Mutating a minibinder against a sporulation protein

The target is a sporulation protein with this sequence: MEKWTEKPSDTQPHDLILEGRSKLTVTGVRRVIRCEPDGAAIETSRGILNLVGAELSVTALDLDLGEARLAGRIDALEYTEKRTPGGFLRRLAR

The starting minibinder has this sequence: GYYIIVSTLSIVDENGNPLTAYNVEVWDEDDDLVMQAVLMFDKDGNQLKLSYGYSPDASEEKKAEAKEVLKEYIREQGWDDFLKYLN

The predicted pose of the binder on its target:
Amino acid sequence: MEKWTEKPSDTQPHDLILEGRSKLTVTGVRRVIRCEPDGAAIETSRGILNLVGAELSVTALDLDLGEARLAGRIDALEYTEKRTPGGFLRRLAR
Amino acid sequence: GYYIIVSTLSIVDENGNPLTAYNVEVWDEDDDLVMQAVLMFDKDGNQLKLSYGYSPDASEEKKAEAKEVLKEYIREQGWDDFLKYLN
Repeated sequence: MEKWTEKPSDTQPHDLILEGRSKLTVTGVRRVIRCEPDGAAIETSRGILNLVGAELSVTALDLDLGEARLAGRIDALEYTEKRTPGGFLRRLAR
Repeated sequence: GYYIIVSTLSIVDENGNPLTAYNVEVWDEDDDLVMQAVLMFDKDGNQLKLSYGYSPDASEEKKAEAKEVLKEYIREQGWDDFLKYLN
């Protein structure tokens, strides 16, 4: 039986550059989950970046390069671990 | 088959003016994300820009198929100007 071959780990660098609590550059972006004026969630190579703030918006986005820039008042930043949302429940729904 | 989920994002232009943006995700029949595209319109409703990316876990075959599904969705909406970004 042929052994399962793992692809090289996706370790795209993730950097977070916060300027003046009003401009945020994010690299290593895999997916933009949501961006609303009071909160945003961005899946990165190092987990989900959660933002709390006001007047939050995306000002530049390149998902092929994995880059995002956000503006607004940033009150908090928090990382959470990626979950497989709906994976278990989606399988039961099939 | 594939299915599409659409949501909106808060996006602004270079001058800080709000833009309409649709976050369009293409999922496979196993409920795994294959690609995400963000379709951006200017303040006047013109088709401005599209940015997209693929799940790193998706096969090249699934990526190609999902891209065609996304193109079909775009055509169905009458948003053909975005197709130039999906060559």

All structures and effects described here are computed predictions, and none has been confirmed by experiment.

The first mutant carries S10N. Binder S10 lies in a loop, where it makes backbone hydrogen bonds with target C35 and V58, bonds additionally to the C35 backbone, and rests against C35 and S57. The mutation is predicted to stabilize the complex, and this mutant becomes the best design so far. N10 keeps the backbone pairing and the packing but trades the additional bond to C35 for one to the backbone of target L56. Its longer amide side chain probably reaches a better-placed partner.

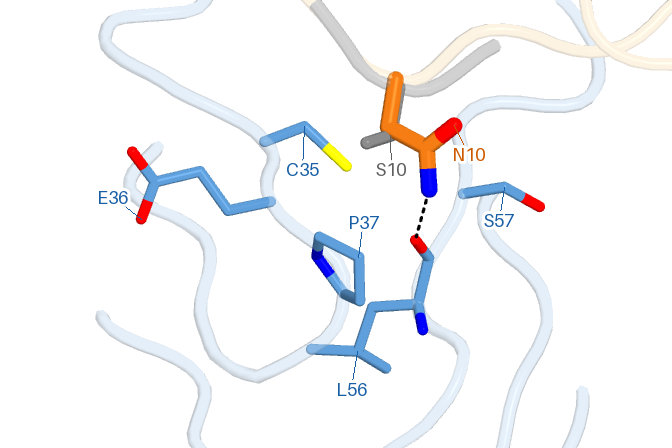
S10N beside target C35, L56 and S57, with the old side chain in gray, the new one in orange and target residues in blue. Only one of the repeated predictions is pictured each time, with dashes for its possible hydrogen bonds; a bond that most other predictions lack is treated as absent in the text.

L70V changes a residue in the binder's first helix that has no lasting contact with the target. It is predicted to be neutral and is not kept. V70 also stays clear of the target, which likely explains why shortening this side chain matters little.

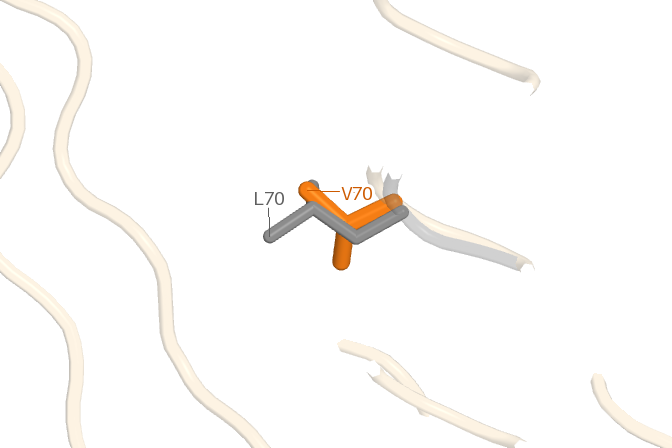
L70V, with no target residue near enough to be drawn.

E25K reverses a charge in the binder's second strand, where E25 forms a salt bridge with target R31. The mutation is predicted to be deleterious, so E25 stays. K25 hydrogen bonds to the backbone of target I33 and R94, and binder Y3, I5 and W27 gain contacts with R94. These gains apparently cannot make up for losing the salt bridge and placing a positive charge beside R31.

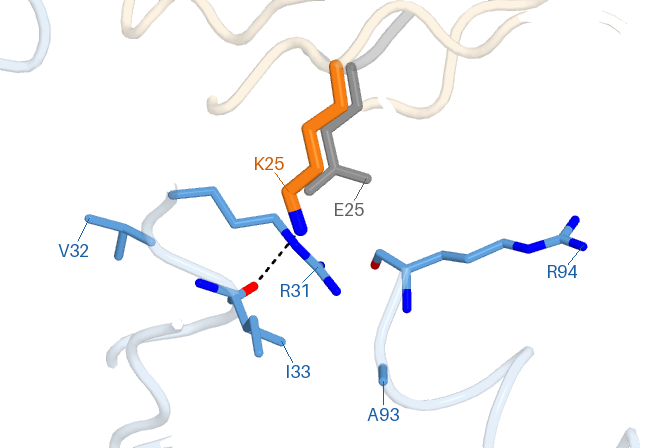
E25K near target R31, I33 and R94.

V38L enlarges a side chain in the binder's third strand that sits against target L61. It is predicted to destabilize the complex severely and is dropped. No reliable bound arrangement emerges, so there are no new contacts to inspect. Leucine is hydrophobic like valine but longer and differently branched, and it may not fit the space beside L61.

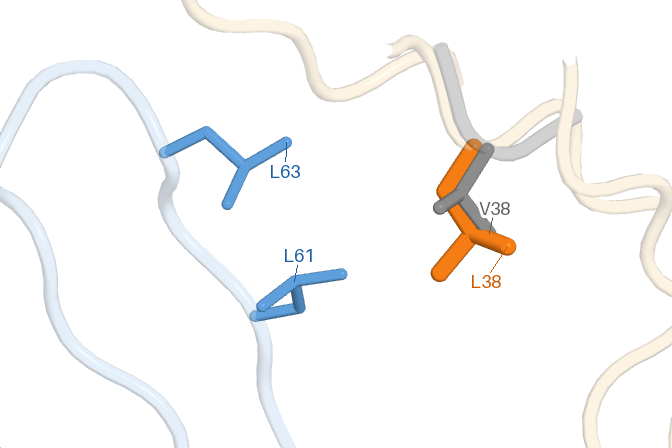
V38L with target L61 and L63.

N10F puts an aromatic ring in the binder loop, replacing the asparagine that bonds to the backbone of target L56. The change is predicted to be strongly deleterious, and N10 is retained. F10 preserves the backbone pairing with target C35 and V58 and leans on P37, L56 and S57, while binder D31 and S51 gain contacts with target R90 and L61, respectively. The bond to L56 is gone, however, suggesting that nonpolar bulk is a poor substitute for a compact polar group here.

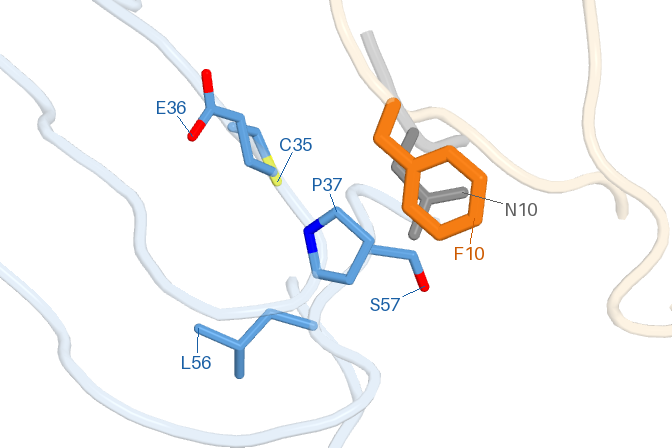
N10F among target C35, P37, L56 and S57.

E25W replaces the binder glutamate that pairs with target R31 with a large, uncharged ring system. The predicted effect is neutral, and the best design so far is unchanged. W25 lies against target R31, I33 and A93, and binder S55 gains a hydrogen bond to R31. Aromatic rings often associate well with arginine, and these new contacts plausibly offset the lost salt bridge.

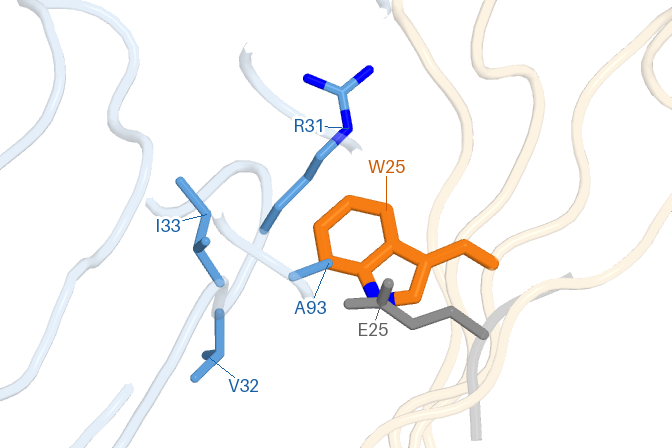
E25W beside target R31, I33 and A93.

The next mutant combines E25W with P56H. Binder E25 pairs with target R31, while P56, in a binder loop, touches target S9 and R30. Together the mutations are predicted to be neutral, and neither is carried forward. W25 now rests on target I33 and H56 on target D10. Elsewhere, binder D31 meets target R90 and binder S55 bonds to target R31. The mutant seems to exchange one set of contacts for another of similar value.

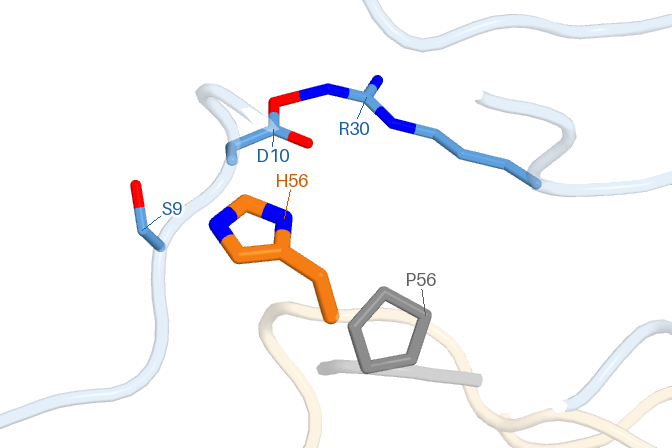
P56H with target S9, D10 and R30.

S51G removes a side chain from the binder's fourth strand, where S51 hydrogen bonds to the backbone of target L63. It is predicted to destabilize the complex greatly and is discarded. The binder can no longer be placed on the target with confidence. Loss of the hydroxyl is a likely cause, and glycine's flexibility may also loosen the strand.

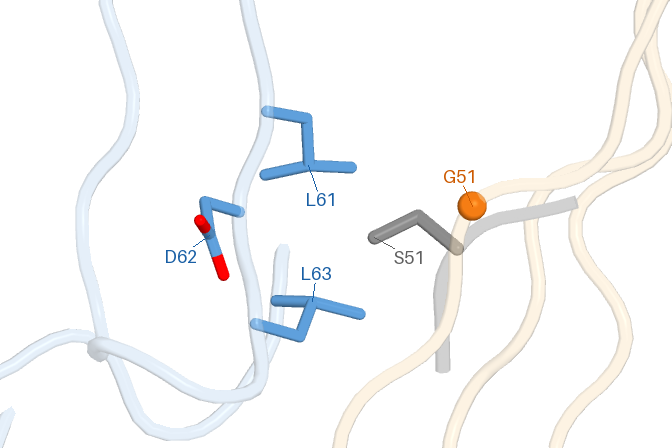
S51G next to target L61, D62 and L63.

L9I reshapes a binder loop residue that nestles against target V32 and R34. The mutation is predicted to be deleterious, so L9 remains. I9 still touches V32 but loses R34. Moving the branch closer to the backbone probably keeps the side chain from covering both residues, even though its size is the same.

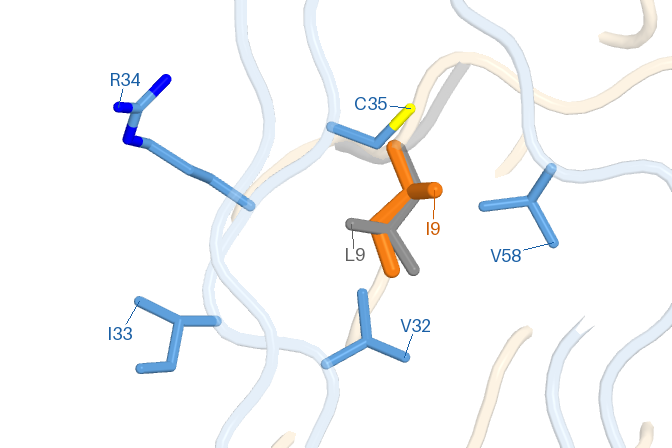
L9I near target V32 and R34.

V12I and V38I each add a carbon to a binder valine. V12, in the loop, touches target S57 and T59 and pairs its backbone with V58, while V38 contacts target L61. The double mutant is predicted to be strongly deleterious and is set aside. It yields no dependable bound structure. Crowding at one or both sites is plausible, but the effect cannot be assigned to either mutation alone.

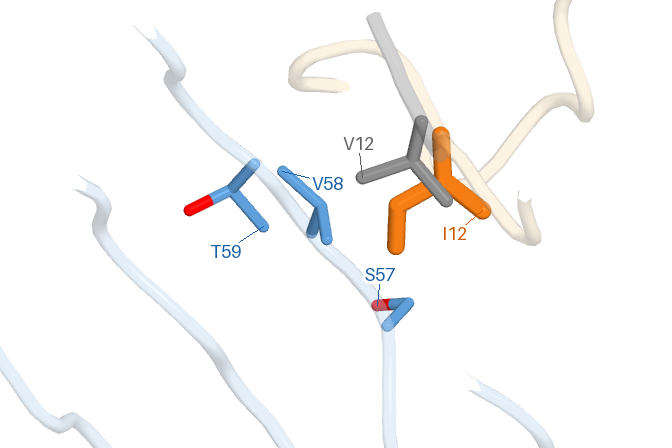
V12I alongside target S57, V58 and T59.

E25D shortens the binder side chain that forms the salt bridge to target R31 while preserving its charge. It is predicted to destabilize the complex and is not adopted. D25 only grazes R31. A negative charge here seems useful only when the side chain is long enough to bring it to the arginine.

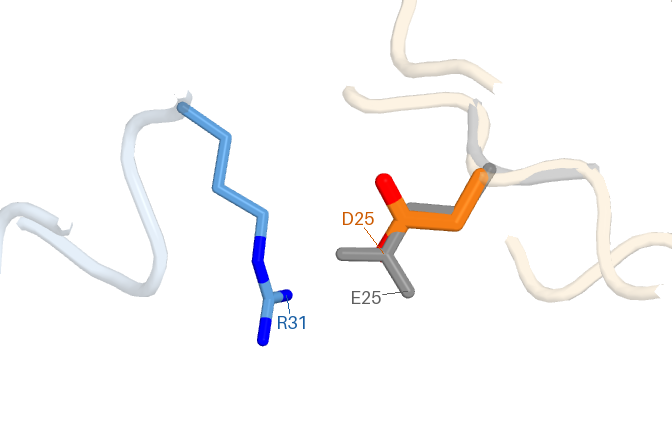
E25D and target R31, with the old binder overlaid on the new pose.

V12F introduces a ring where the binder's valine lies against target S57 and T59 and bonds to the V58 backbone. A large destabilization is predicted, and V12 stays. The binder's position on the target becomes uncertain, so the reason is a guess: phenylalanine may be too bulky to let the two backbones approach and pair.

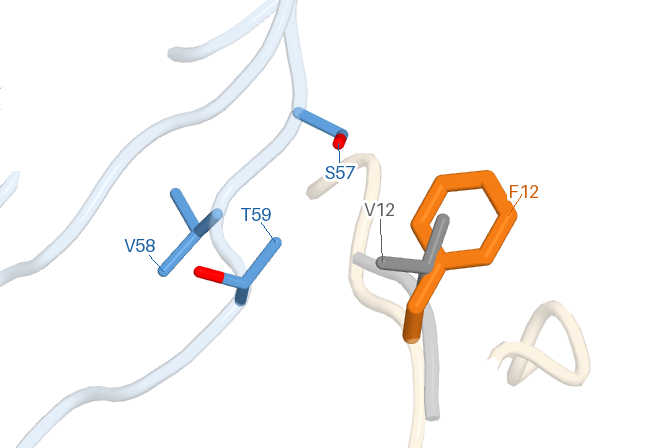
V12F with target S57, V58 and T59.

N10Y replaces the binder asparagine that touches target C35 and S57 and bonds to the L56 backbone. It is predicted to be deleterious and is not kept. Y10 maintains the backbone pairing and spreads over target C35, E36, P37, L56 and S57, but makes no hydrogen bond to L56. The penalty is smaller than with phenylalanine, yet both rings suggest that a well-placed polar bond is worth more here than broader contact.

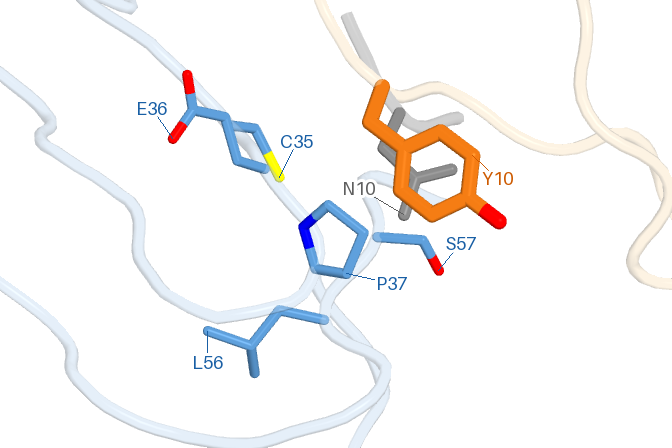
N10Y among target C35, E36, P37, L56 and S57.

S51A takes the hydroxyl off the binder serine that bonds to the backbone of target L63. The mutation is predicted to destabilize the complex sharply, leaving the best design so far as it was. As with glycine, no trustworthy bound arrangement is found. Alanine lacks glycine's unusual flexibility, so the missing hydrogen bond becomes the likelier explanation for both results.

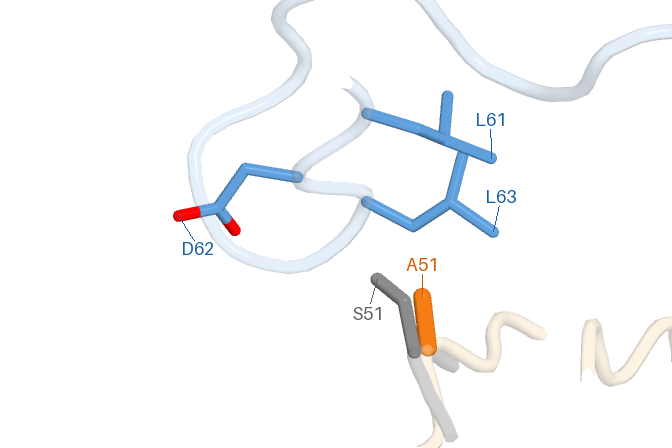
S51A beside target L61, D62 and L63.

S51D puts a carboxylate in place of that same binder hydroxyl by the target L63 backbone. It is predicted to be strongly beneficial, and the mutant, carrying S10N and S51D, becomes the best design so far. D51 retains a hydrogen bond to the L63 backbone and also fits against target L61, D62 and L63. Keeping the polar bond while adding close contact probably accounts for the gain, which comes despite the nearby negative charge of D62.

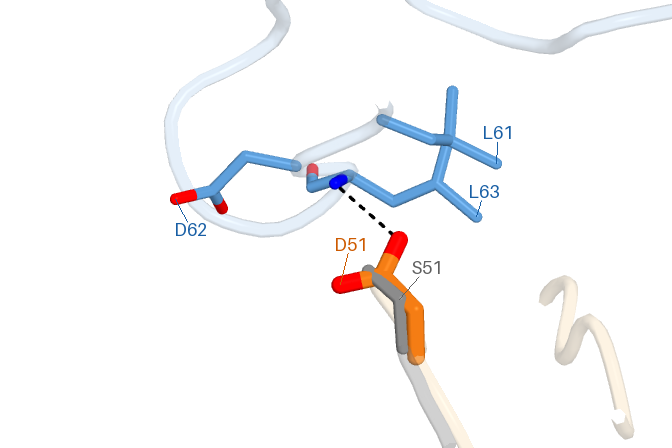
S51D with target L61, D62 and L63.

Q36V alters the binder's third strand, where Q36 touches target R31, V32 and L63 and hydrogen bonds to the V32 backbone. The mutation is predicted to be neutral, and Q36 is retained. V36 touches only L63, and binder D51 loses its contact with target L61, but binder D57 gains a salt bridge to target R30. That new pairing may compensate for the losses.

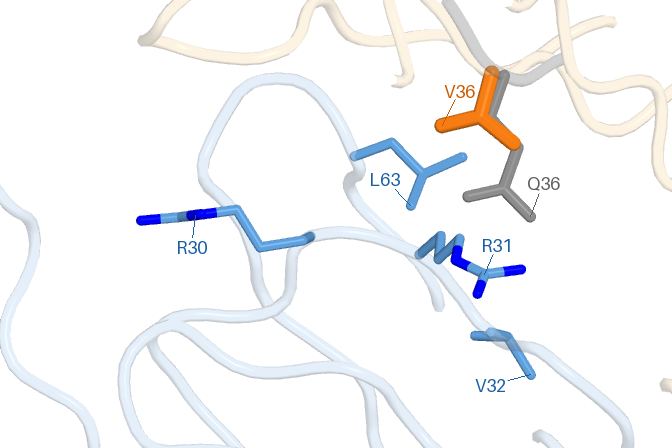
Q36V near target R30, R31, V32 and L63.

D51V substitutes a nonpolar side chain for the binder aspartate that lies along target L61, D62 and L63 and bonds to the L63 backbone. It is predicted to be highly deleterious, so D51 stays. V51 contacts only L61, and the hydrogen bond disappears. Removing the like charge beside D62 evidently does not repay that loss. Glycine, alanine and valine all point to a need for a hydrogen-bonding side chain here.

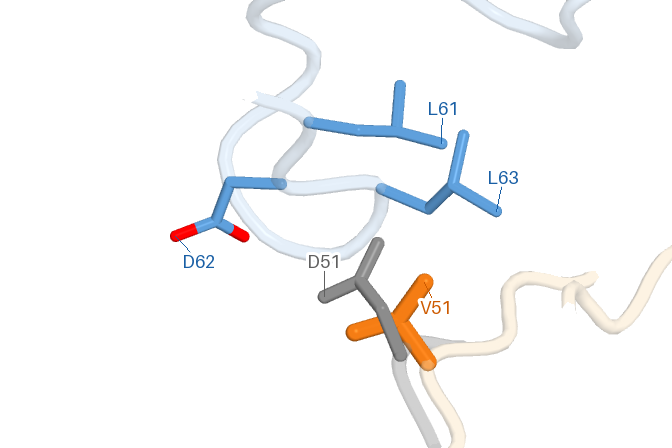
D51V next to target L61, D62 and L63.

I11M and L33F change two binder loop residues together, with I11 resting on target V58 and L33 on target R31. The pair is predicted to stabilize the complex, and both mutations join the best design so far. M11 and F33 keep the same partners, so the contacts alone do not explain the gain. Flexible methionine may settle better on V58, or the ring may suit the arginine, but neither mutation is tested separately.

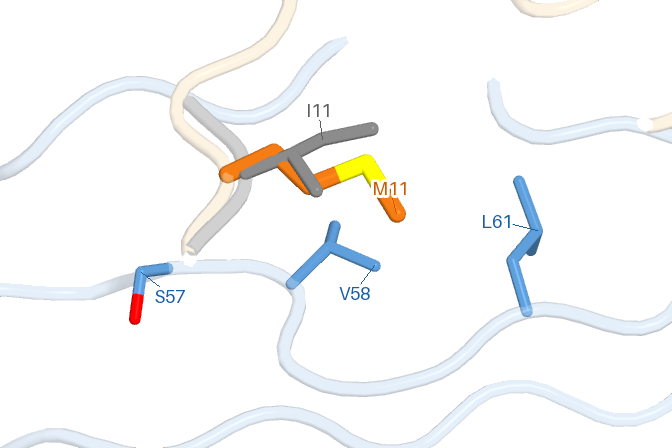
I11M with target S57, V58 and L61.

W27Y places a smaller aromatic group in the binder's second strand, where W27 lies against target R31. The predicted effect is neutral, and W27 is kept. Y27 makes only glancing contact with R31. Close packing from this position may be dispensable because binder E25, F33 and Q36 already engage that arginine.

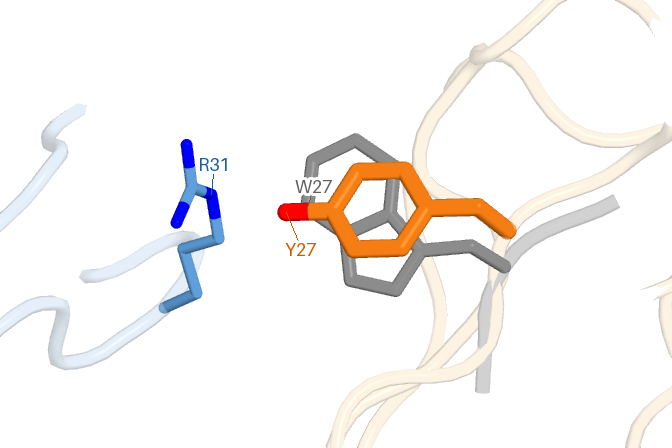
W27Y beside target R31.

The best design overall carries S10N, I11M, L33F and S51D. It is predicted to form a much more stable complex than the starting design, and its interface is modelled with confidence.

Its sequence is: GYYIIVSTLNMVDENGNPLTAYNVEVWDEDDDFVMQAVLMFDKDGNQLKLDYGYSPDASEEKKAEAKEVLKEYIREQGWDDFLKYLN

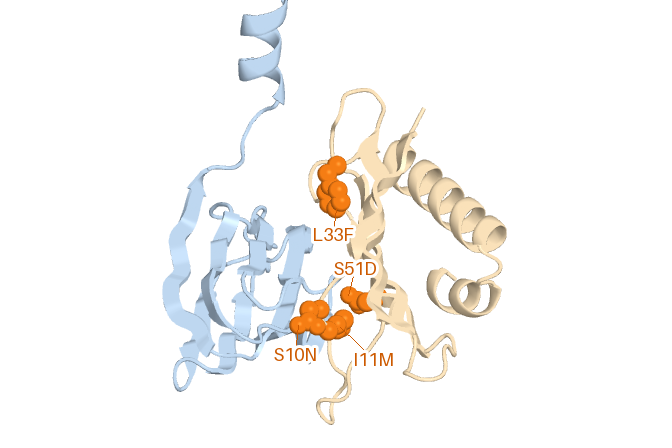
The whole final complex, with the target in pale blue, the binder in pale orange and the side chains that differ from the start as orange spheres.

Against this target, the predictions favor a binder whose loop at positions 9 to 12 pairs backbone to backbone with target C35 and V58. Binder position 10 does best with asparagine, which reaches the backbone of target L56, and fares worse with aromatic rings. Binder position 51 favors a small side chain that can hydrogen bond to the backbone of target L63, with aspartate well ahead of serine. Glycine, alanine and valine are to be avoided there.

At the hydrophobic contacts, the predictions favor particular shapes: leucine over isoleucine at binder position 9, against target V32 and R34, and valine at binder positions 12 and 38, against target T59 and L61, respectively. Every mutant that enlarges one or both of these valines is predicted to be strongly deleterious.

Around target R31 there is more latitude. Binder position 25 accepts glutamate for a salt bridge or tryptophan for packing, whereas the shorter aspartate and the positive lysine are disfavored. Methionine at binder position 11 and phenylalanine at 33 are favored as a pair, and binder positions 27 and 36 tolerate tyrosine and valine, respectively. Overall, the predictions favor well-placed hydrogen bonds to the target's backbone and side chains that fit their sites over simply touching more of the target.